# Editing an antibody Fv against a YahF/FdrA-like protein

Target, a YahF/FdrA-like protein from Enterobacteriaceae: MSIRIVVKKNTYFDSVSLMSISTRANKLDGVEQAFVAMATEMNKGVLKNLGLLTPELEEAKSGDLMIVIKGASEAANDQTLVAIEDLFTHKEQGGSMKRAMPRLPVRRSMFLTATWR

Starting Fv, with heavy (HC) and light (LC) chains each numbered sequentially: VH: EVQLQQPGPVLVKPGASVRMSCKASGYTFTDHLMNWVKQSHGKSLEWIGIIDPEDGETKYNQKFKGKATLTVDTSSSTAYMELNSLTSEDSAVYYCTRDDDNPFGAYVFQYWGQGTSVTVSS VL: DVVLTQTPLSLPVNIGDQASISCKSTKSLLFFYGLNLLDWYLQKPGQSPQLLIYLDLLRLSGVPDRFSGSGSGTDFTLKISRVEAEDLGVYYCFQNKEGATFGSGTKLEIK

Folding the sequences together gives this model.
């Protein structure tokens, strides 16, 4: 097993988008675990629980994007990283620039699909 | 340091309305959603609703639709909740709490105001 | 609808005792990475609630390691290995997988 870590400085995506990307990445061949999230304290806590938190990741600031891949090989991790980048590209079709600062997204996960009584 | 400042106790008459504030400091107000929570005396906590300060979009617990109205004033970094048509069932402590993002899109309430006690009395 | 039932409702202890608080959910709270969407809060007398544990087992920064969470989809436990006076208050579990609901509360108090 091989671990790939990429920290993209000042790169924001909303948590719904990152959860979707993480879900798709975890289903790819050769991936044991994939974690794509902003570098918040709580997200680092998740990485620590998974045994994937490294000093490089600990130094990331809350406005940074973390991409962490535990895969079968370095070659598998290269392919996974390309696939993750492609998922970001499809999300941004229409020419939008990535934002440099974090923005709290509108929460649409379970609350948007749930009926409140 | 993140702080949510709420006013002290309020005594109101049945049938009236009350509007309470939650002044945020120590962070960029529009970067985090704001939640409101009710705690009735001797009862557990109930989630009321959430507001996005960036565009004013809201969602409510169905129990509180028509009872509570959430608004924001971004120029003063202040969230507001108005309760209408007050009855004794509305007597409670009301908290604002900042929503912190996590990788699952699930809400986590790390920072709370000190609460505003509302007493509805004839 | 998800209902969270806590036991006991009141838990008298001596300082230095171990304490154990149960939270049961009517539906599974299991989510990605083997984590559960269940949090633990403490409300000390006269204070607002404070977050202790998120995602079932992760301590918030600054929370003492005498607090530990564990669970399995529907059954969750908060343990305090050695109760201190500052730990007294009401403990609530909270789920946000389906809606947002708090447990009934467990009051930790001196015998």
């Amino acid at each position: 097993m091989s671990i790939r870590i990429v920290v993209k400085k000042n790169t924001y995506f909303d948590s719904v988008s990152l959860m979707s990307i993480s879900t798709r990445a975890n289903k790819l061949d050769g991936v044991e675990q994939a974690f794509v999230a902003m570098a918040t304290e709580m997200n680092k806590g998740v990485l620590k629980n998974l045994g994937l938190l490294t000093p490089e990741l600990e130094e990331a600031k809350s406005g940074d994007l973390m991409i962490v891949i535990k895969g079968a090989s370095e070659a598998a991790n290269d392919q996974t990283l390309v696939a993750i980048e492609d998922l970001f590209t499809h999300k941004e079709q229409g020419g939008s620039m990535k934002r440099a600062m974090p923005r709290l997204p509108v929460r649409r996960s379970m609350f948007l699909t749930a009926t409140w009584r | 340091e993140v702080q949510l400042q709420q006013p002290g106790p309020v005594l109101v008459k049945p049938g009236a309305s009350v509007r309470m504030s939650c002044k945020a400091s120590g962070y960029t107000f529009t970067d985090h959603l704001m939640n409101w929570v009710k705690q009735s005396h001797g009862k557990s906590l109930e989630w009321i609703g959430i507001i996005d300060p960036e565009d004013g979009e809201t969602k409510y617990n169905q129990k509180f639709k028509g009872k509570a109205t959430l608004t924001v004033d971004t120029s003063s970094s202040t969230a507001y909740m108005e309760l209408n048509s007050l009855t004794s069932e509305d007597s409670a402590v009301y908290y604002c709490t900042r929503d912190d993002d996590n990788p699952f899109g699930a809400y986590v309430f790390q920072y709370w105001g000190q609460g505003t006690s509302v007493t509805v009395s004839s | 609808d998800v209902v969270l039932t806590q036991t006991p409702l009141s838990l008298p202890v001596n300082i230095g005792d171990q304490a154990s608080i149960s939270c049961k959910s009517t539906k599974s709270l299991l989510f990605f990475y083997g984590l559960n969407l269940l949090d633990w809060y403490l409300q000390k007398p006269g204070q607002s609630p404070q977050l202790l544990i998120y995602l079932d087992l992760l301590r918030l920064s600054g929370v003492p390691d005498r607090f530990s969470g564990s669970g399995s989809g529907t059954d969750f436990t908060l343990k305090i290995s050695r109760v201190e006076a500052e730990d007294l208050g009401v403990y609530y579990c909270f789920q946000n997988k389906e809606g947002a609901t708090f447990g009934s509360g467990t009051k930790l108090e001196i015998k």

All structures and binding effects described here, however plausible, were computed rather than measured.

## Trial 1: HC Phe104→Tyr, HC Ala106→Glu, LC Ser61→Thr

In the starting design, the first reference, HC Phe104 of CDR-H3 lay against target Met19 and HC Ala106 grazed target Arg107. LC Ser61 had no lasting contact. Predicted binding was much weaker with these edits, and the complex could not be modelled reliably. A hydroxyl may suit the greasy surface at target Met19 poorly, but no edit was isolated.

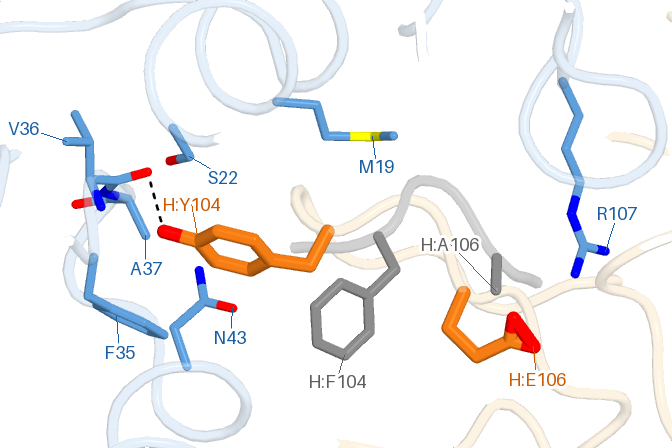
HC Phe104→Tyr and HC Ala106→Glu with target Met19, Phe35 and Arg107; old side chains are gray, new ones orange and target residues blue. In every panel, a dashed line is a polar contact in that particular model; a bond that most other predictions lack is treated as absent in the text.

## Trial 2: HC Asp101→Ala, HC Gly105→Arg, LC Ala100→Ser

HC Asp101 hydrogen-bonded to target Ser15, touched target Leu104 and formed a salt bridge with target Arg107. HC Gly105 brushed target Ser15 and Ser109, and LC Ala100 brushed target Trp116. The variant was a far poorer predicted binder, with no dependable placement. Removing a carboxylate and adding an arginine near a basic stretch of the target may both have hurt.

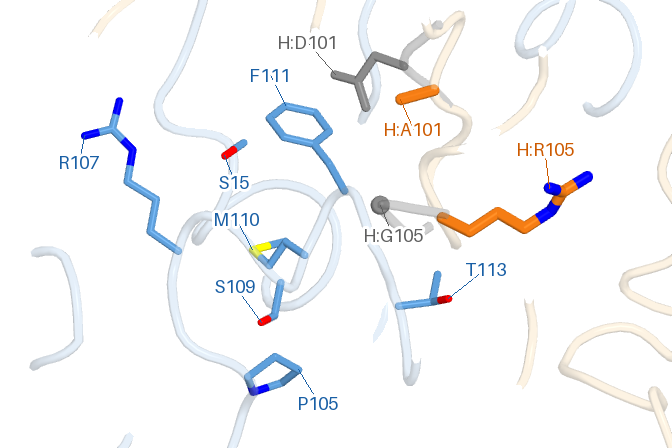
HC Asp101→Ala and HC Gly105→Arg with target Ser15, Arg107 and Ser109.

## Trial 3: HC Lys59→Asn, LC Tyr33→Arg, LC Leu60→Ile

LC Tyr33 of CDR-L1 rested on target Phe35 and Leu50 while hydrogen-bonding to target Asn26 and the Ala34 backbone. LC Leu60 skimmed target Met42, and HC Lys59 made no regular contact. Predicted binding was sharply reduced, and no clear binding mode emerged. I suspect the tyrosine most, since arginine would struggle to replace both its ring and its hydrogen bonds.

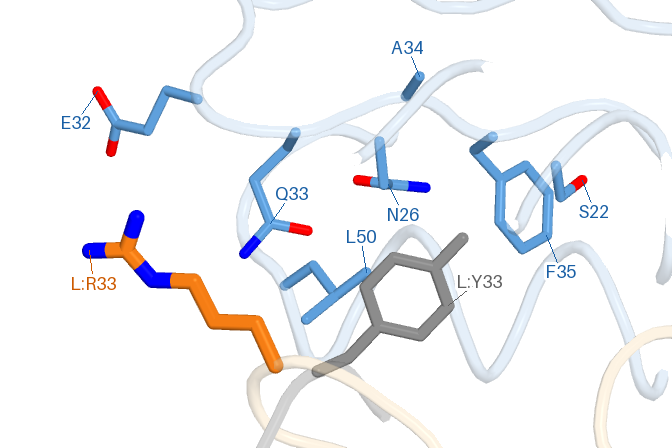
LC Tyr33→Arg with target Asn26, Ala34, Phe35 and Leu50.

## Trial 4: HC Leu33→Gly, HC Asp101→Ser, LC Gly99→Tyr

HC Leu33 leaned on target Arg107, the salt-bridge partner of HC Asp101, while LC Gly99 just reached target Trp116. Predicted binding was weaker, and the Fv's position was uncertain. Both variants lacking HC Asp101 had now fared badly, which suggested that it mattered, though each carried other edits.

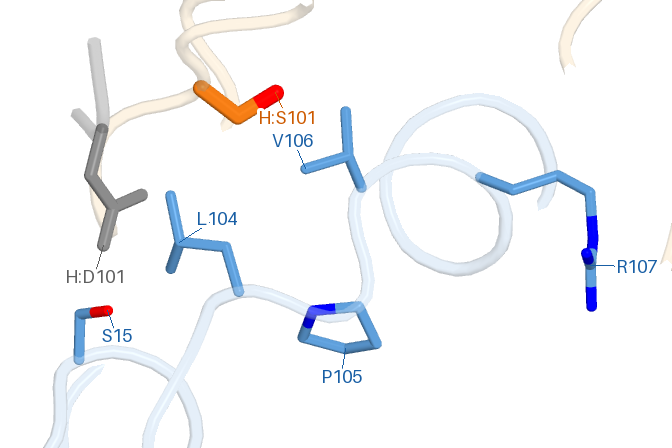
HC Asp101→Ser with target Ser15, Leu104 and Arg107.

## Trial 5: LC Leu37→Tyr

LC Leu37, in CDR-L1, had no persistent contact with the target. Tyrosine there made a much poorer predicted binder that could not be docked with confidence. The contacts did not explain this; the larger ring may have crowded neighbouring loops.

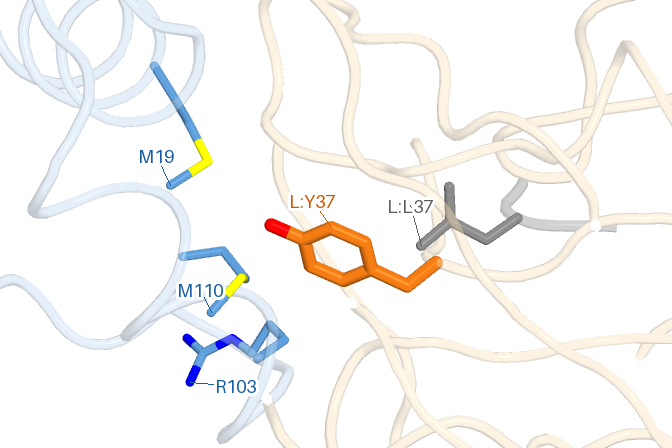
LC Leu37→Tyr with target Met19, Arg103 and Met110.

## Trial 6: HC Asp31→His, HC Asp100→Thr, LC Gly99→Glu

HC Asp31 lightly touched target Pro102 to Leu104, HC Asp100 made a backbone hydrogen bond with target Arg107, and LC Gly99 grazed target Trp116. Predicted binding was essentially unchanged, so the reference stayed.

As the Fv moved, HC His31 gained packing and a backbone hydrogen bond with target Tyr12, HC Thr100 met target Met42, and LC Glu99 met target Phe111. These gains may have been offset by losing the HC Asp100 hydrogen bond and the contact of HC His32 with target Leu104.

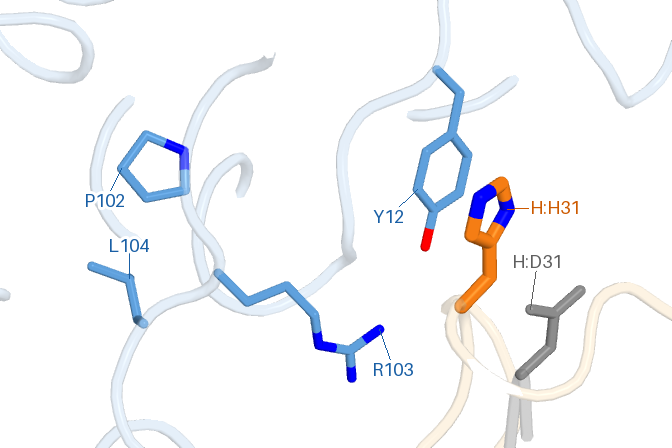
HC Asp31→His with target Tyr12, Pro102, Arg103 and Leu104.

## Trial 7: HC Pro103→Met

HC Pro103, in CDR-H3, sat against target Phe35, Asn43 and Val46. With methionine, predicted binding was stronger, and this became the reference.

HC Met103 kept the contact with target Phe35 and added a backbone hydrogen bond with target Asn43. The Fv resettled, bringing LC Phe31 onto target Trp116 and taking HC His32 off target Leu104. Methionine probably suited the nonpolar patch while giving the loop a freedom, and a backbone NH, that proline lacks.

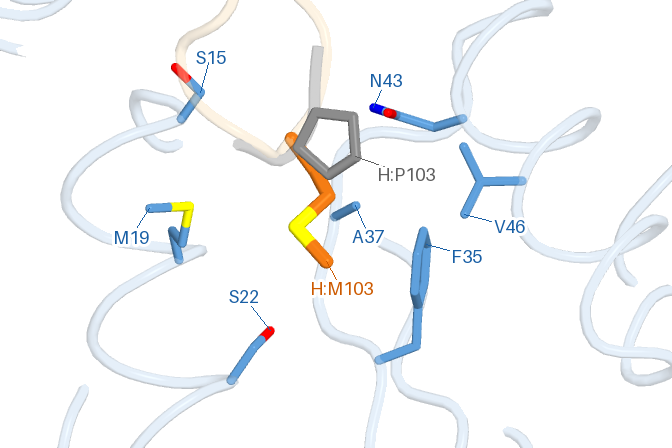
HC Pro103→Met with target Phe35, Asn43 and Val46.

## Trial 8: LC Tyr54→Phe

LC Tyr54, a framework residue, lay against target Met42 and hydrogen-bonded to its backbone. The edit greatly reduced predicted binding and left no trustworthy model of the complex. Only the hydroxyl had been removed, so its hydrogen bond was very likely an anchor.

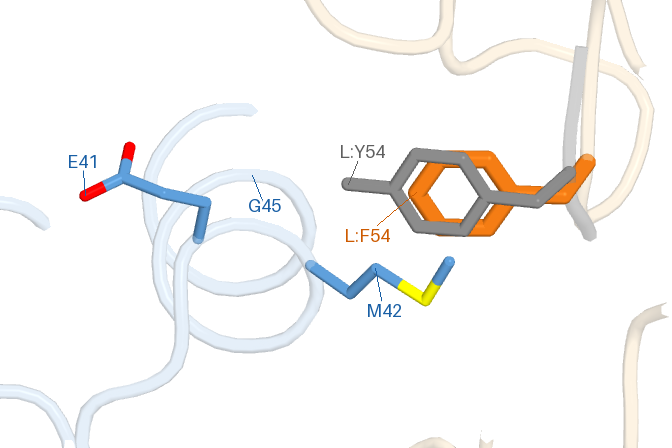
LC Tyr54→Phe with target Glu41, Met42 and Gly45.

## Trial 9: LC Ser61→Asp

LC Ser61, in CDR-L2, did not engage the target. The aspartate variant was a poorer predicted binder. The new side chain made no stable contact either, but the Fv shifted and LC Tyr54 lost its hydrogen bond to target Met42. Repulsion from nearby target Glu41 may have contributed.

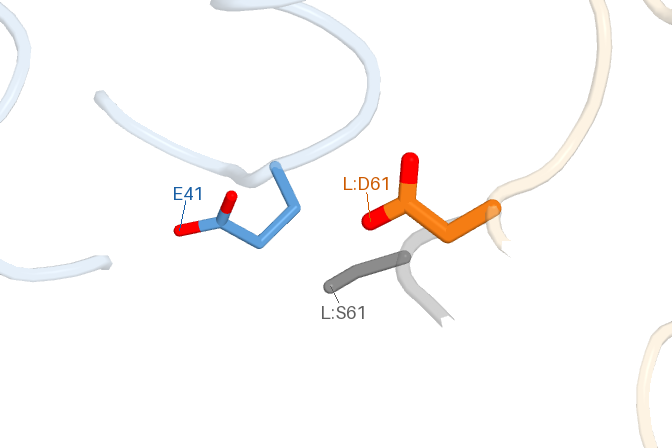
LC Ser61→Asp with target Glu41.

## Trial 10: LC Leu60→Gln

LC Leu60 made only glancing contact with target Met42. Predicted binding was weaker with glutamine. Its contact was equally marginal, but the interface rearranged: HC Asp100 and HC Asn102 met target Met42, while the hydrogen bonds from HC Asp101 to target Ser15 and from HC Met103 to target Asn43 disappeared. A polar amide may have seated less well beside the methionine.

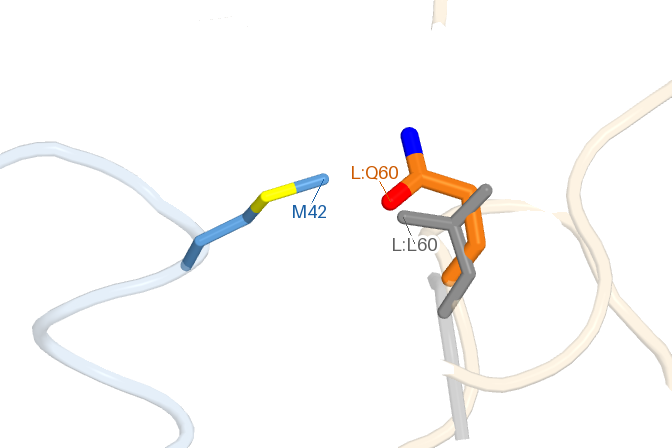
LC Leu60→Gln with target Met42.

## Trial 11: LC Phe32→Met, LC Asn96→Ser, LC Gly99→Ala

LC Phe32 rested on target Met19. In CDR-L3, LC Asn96 had no steady partner and LC Gly99 grazed target Thr113. Predicted binding was improved, and all three edits entered the reference.

LC Met32 reached both Met19 and Ser22 on a target helix, LC Ser96 still had no partner, and LC Ala99 brushed target Phe111. HC Asp101 regained its salt bridge with target Arg107, absent from the previous reference. A flexible methionine may have followed the helix better than a ring, but the credit could not be divided.

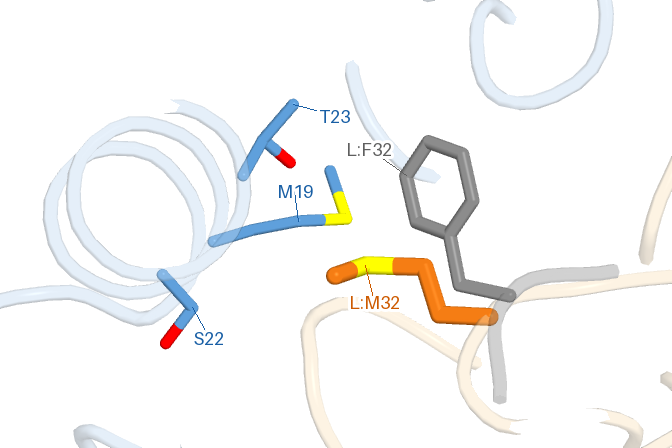
LC Phe32→Met with target Met19, Ser22 and Thr23.

## Trial 12: HC Gly105→Ala

HC Gly105 just touched target Ser15. Alanine left predicted binding about the same and was not kept. It made no lasting contact, although HC Phe104 settled against target Met19 as the Fv moved. There was apparently room for a methyl group but little for it to do.

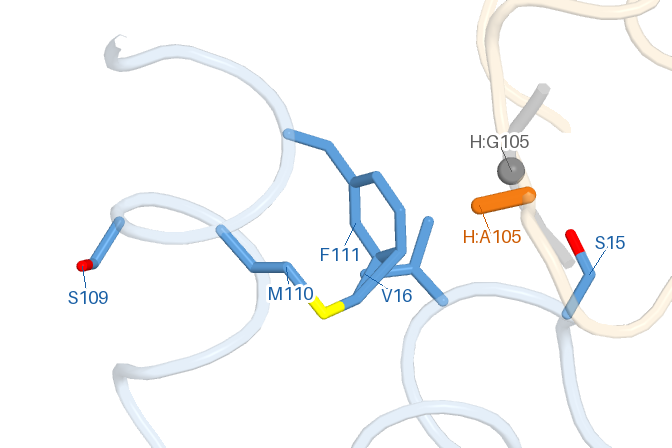
HC Gly105→Ala with target Ser15, Ser109 and Phe111.

## Trial 13: HC Asp100→Glu

In this reference, HC Asp100 only skimmed target Met42. Lengthening it reduced predicted binding. HC Glu100 pressed against target Met42, while HC Gln110 lost its contact there and HC Asp101 parted from target Arg107. Threonine had also reached this methionine in trial 6 without a net loss, so the longer, charged side chain may have been the difficulty.

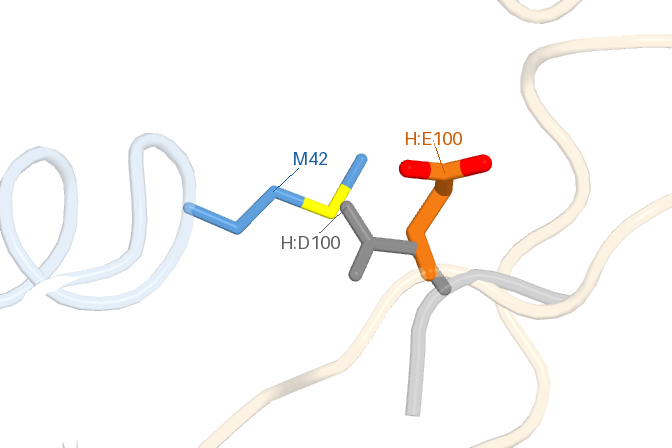
HC Asp100→Glu with target Met42.

## Trial 14: HC Leu33→Asp

HC Leu33, in CDR-H1, lay alongside target Arg107. The variant was neither a better nor a poorer predicted binder, and the leucine stayed. HC Asp33 formed a salt bridge with target Arg103, but HC Asp101 lost its own with target Arg107. One ion pair seemed to have been traded for another.

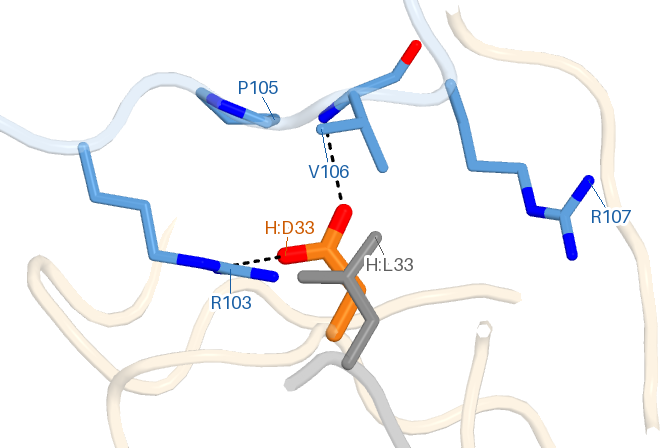
HC Leu33→Asp with target Arg103 and Arg107.

## Trial 15: HC Leu33→Asp, LC Leu57→Thr, LC Leu58→Val

HC Leu33 touched target Arg107. In CDR-L2, LC Leu57 grazed target Asn49, and LC Leu58 covered target Val46 and Asn49. Together the edits gave weaker predicted binding.

LC Thr57 hydrogen-bonded to target Asn49 and LC Val58 additionally reached target Gly45, but LC Leu35 came off target Val46, and HC Asp33 only brushed target Leu104. Since HC Leu33→Asp had been neutral alone, the shorter LC side chains were the likelier cause.

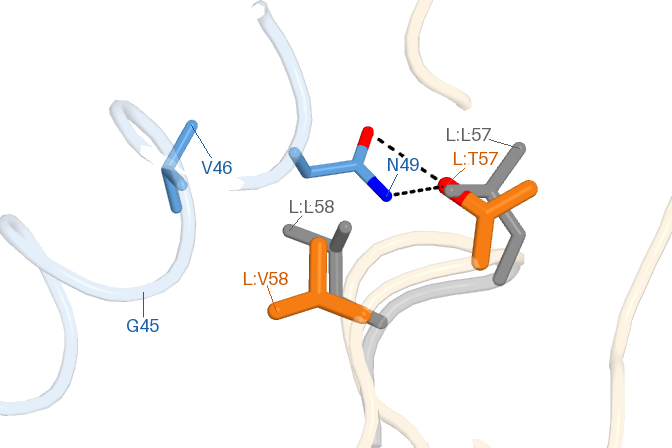
LC Leu57→Thr and LC Leu58→Val with target Gly45, Val46 and Asn49.

## Trial 16: HC Gly105→Ser

This edit returned to HC Gly105 and its faint contact with target Ser15. Predicted binding was effectively unchanged, and glycine remained. Serine found no steady partner. HC Met103 reached target Ala37 and HC Phe104 reached target Val46, while the salt bridge to target Arg107 was lost. Small residues seemed interchangeable here.

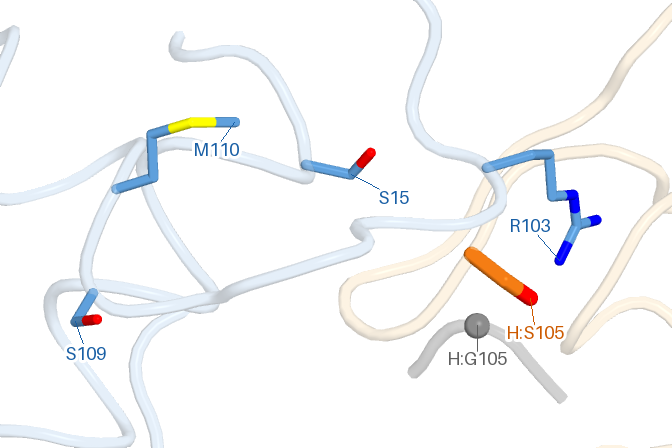
HC Gly105→Ser with target Ser15, Arg103 and Ser109.

## Trial 17: HC Asn102→Asp

HC Asn102, in CDR-H3, lightly touched target Asn43. Aspartate made a better predicted binder and was carried forward.

HC Asp102 only brushed target Ser15, Thr40, Met42 and Asn43, so its own contacts did not explain the gain. The Fv repositioned: HC Leu33 met target Arg103, HC Ile50 met target Pro105, and HC Lys59 hydrogen-bonded to that proline's backbone. The benefit probably lay in this new seating, which came despite HC Asp101 losing its salt bridge with target Arg107.

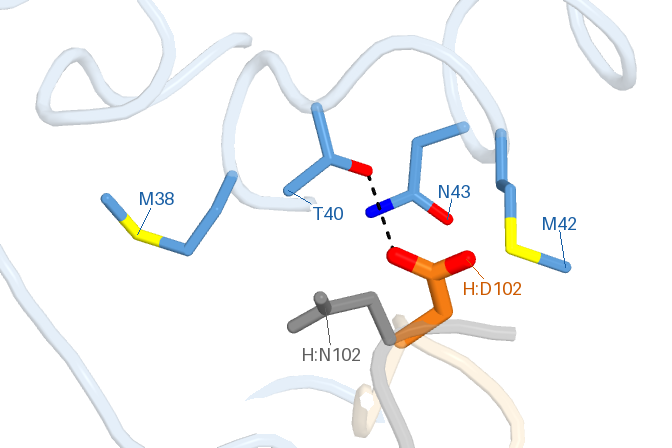
HC Asn102→Asp with target Thr40, Met42 and Asn43.

## The final design

The best design carried HC Asn102→Asp, HC Pro103→Met, LC Phe32→Met, LC Asn96→Ser and LC Gly99→Ala. It was a far better predicted binder than the start, with a confidently modelled interface.

Final sequence: VH: EVQLQQPGPVLVKPGASVRMSCKASGYTFTDHLMNWVKQSHGKSLEWIGIIDPEDGETKYNQKFKGKATLTVDTSSSTAYMELNSLTSEDSAVYYCTRDDDDMFGAYVFQYWGQGTSVTVSS VL: DVVLTQTPLSLPVNIGDQASISCKSTKSLLFMYGLNLLDWYLQKPGQSPQLLIYLDLLRLSGVPDRFSGSGSGTDFTLKISRVEAEDLGVYYCFQSKEAATFGSGTKLEIK

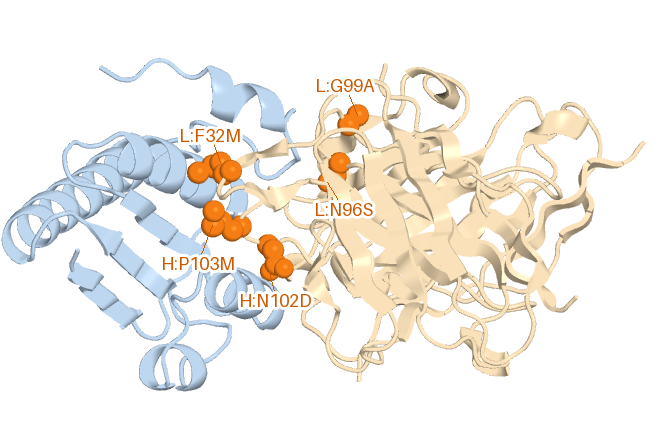
The whole final complex, with the target pale blue, the binder pale orange and side chains that differ from the start as orange spheres.

## What this target wants

The predictions favored nonpolar side chains over the target's Met19, Phe35, Ala37, Met42 and Val46. In the final model, HC Met103, HC Phe104, HC Val108, LC Phe31, LC Leu35 and LC Leu58 covered this surface. Two tyrosines combined packing with hydrogen bonds: LC Tyr54 at the target's Met42 backbone, where the hydroxyl appeared essential, and LC Tyr33 at target Asn26 and Ala34.

The target's basic segment was met by acids and backbone hydrogen bonds. HC Asp52 and HC Glu54 paired with target Arg103, LC Glu98 paired with target Arg107, and CDR-H3 and CDR-L3 bonded to target Arg108. These contacts were seen in the model but not tested by edits. Aspartate was preferred to asparagine at HC 102, and HC Asp101, which kept its bond to target Ser15, looked worth retaining. Glycine, alanine and serine all served at HC 105.

The predictions argued against phenylalanine at LC 54, tyrosine at LC 37, glutamine at LC 60, aspartate at LC 61 and glutamate at HC 100, and less directly against shortening LC Leu57 and LC Leu58 together. They did not reliably reward a new salt bridge or hydrogen bond that came at the cost of contacts elsewhere.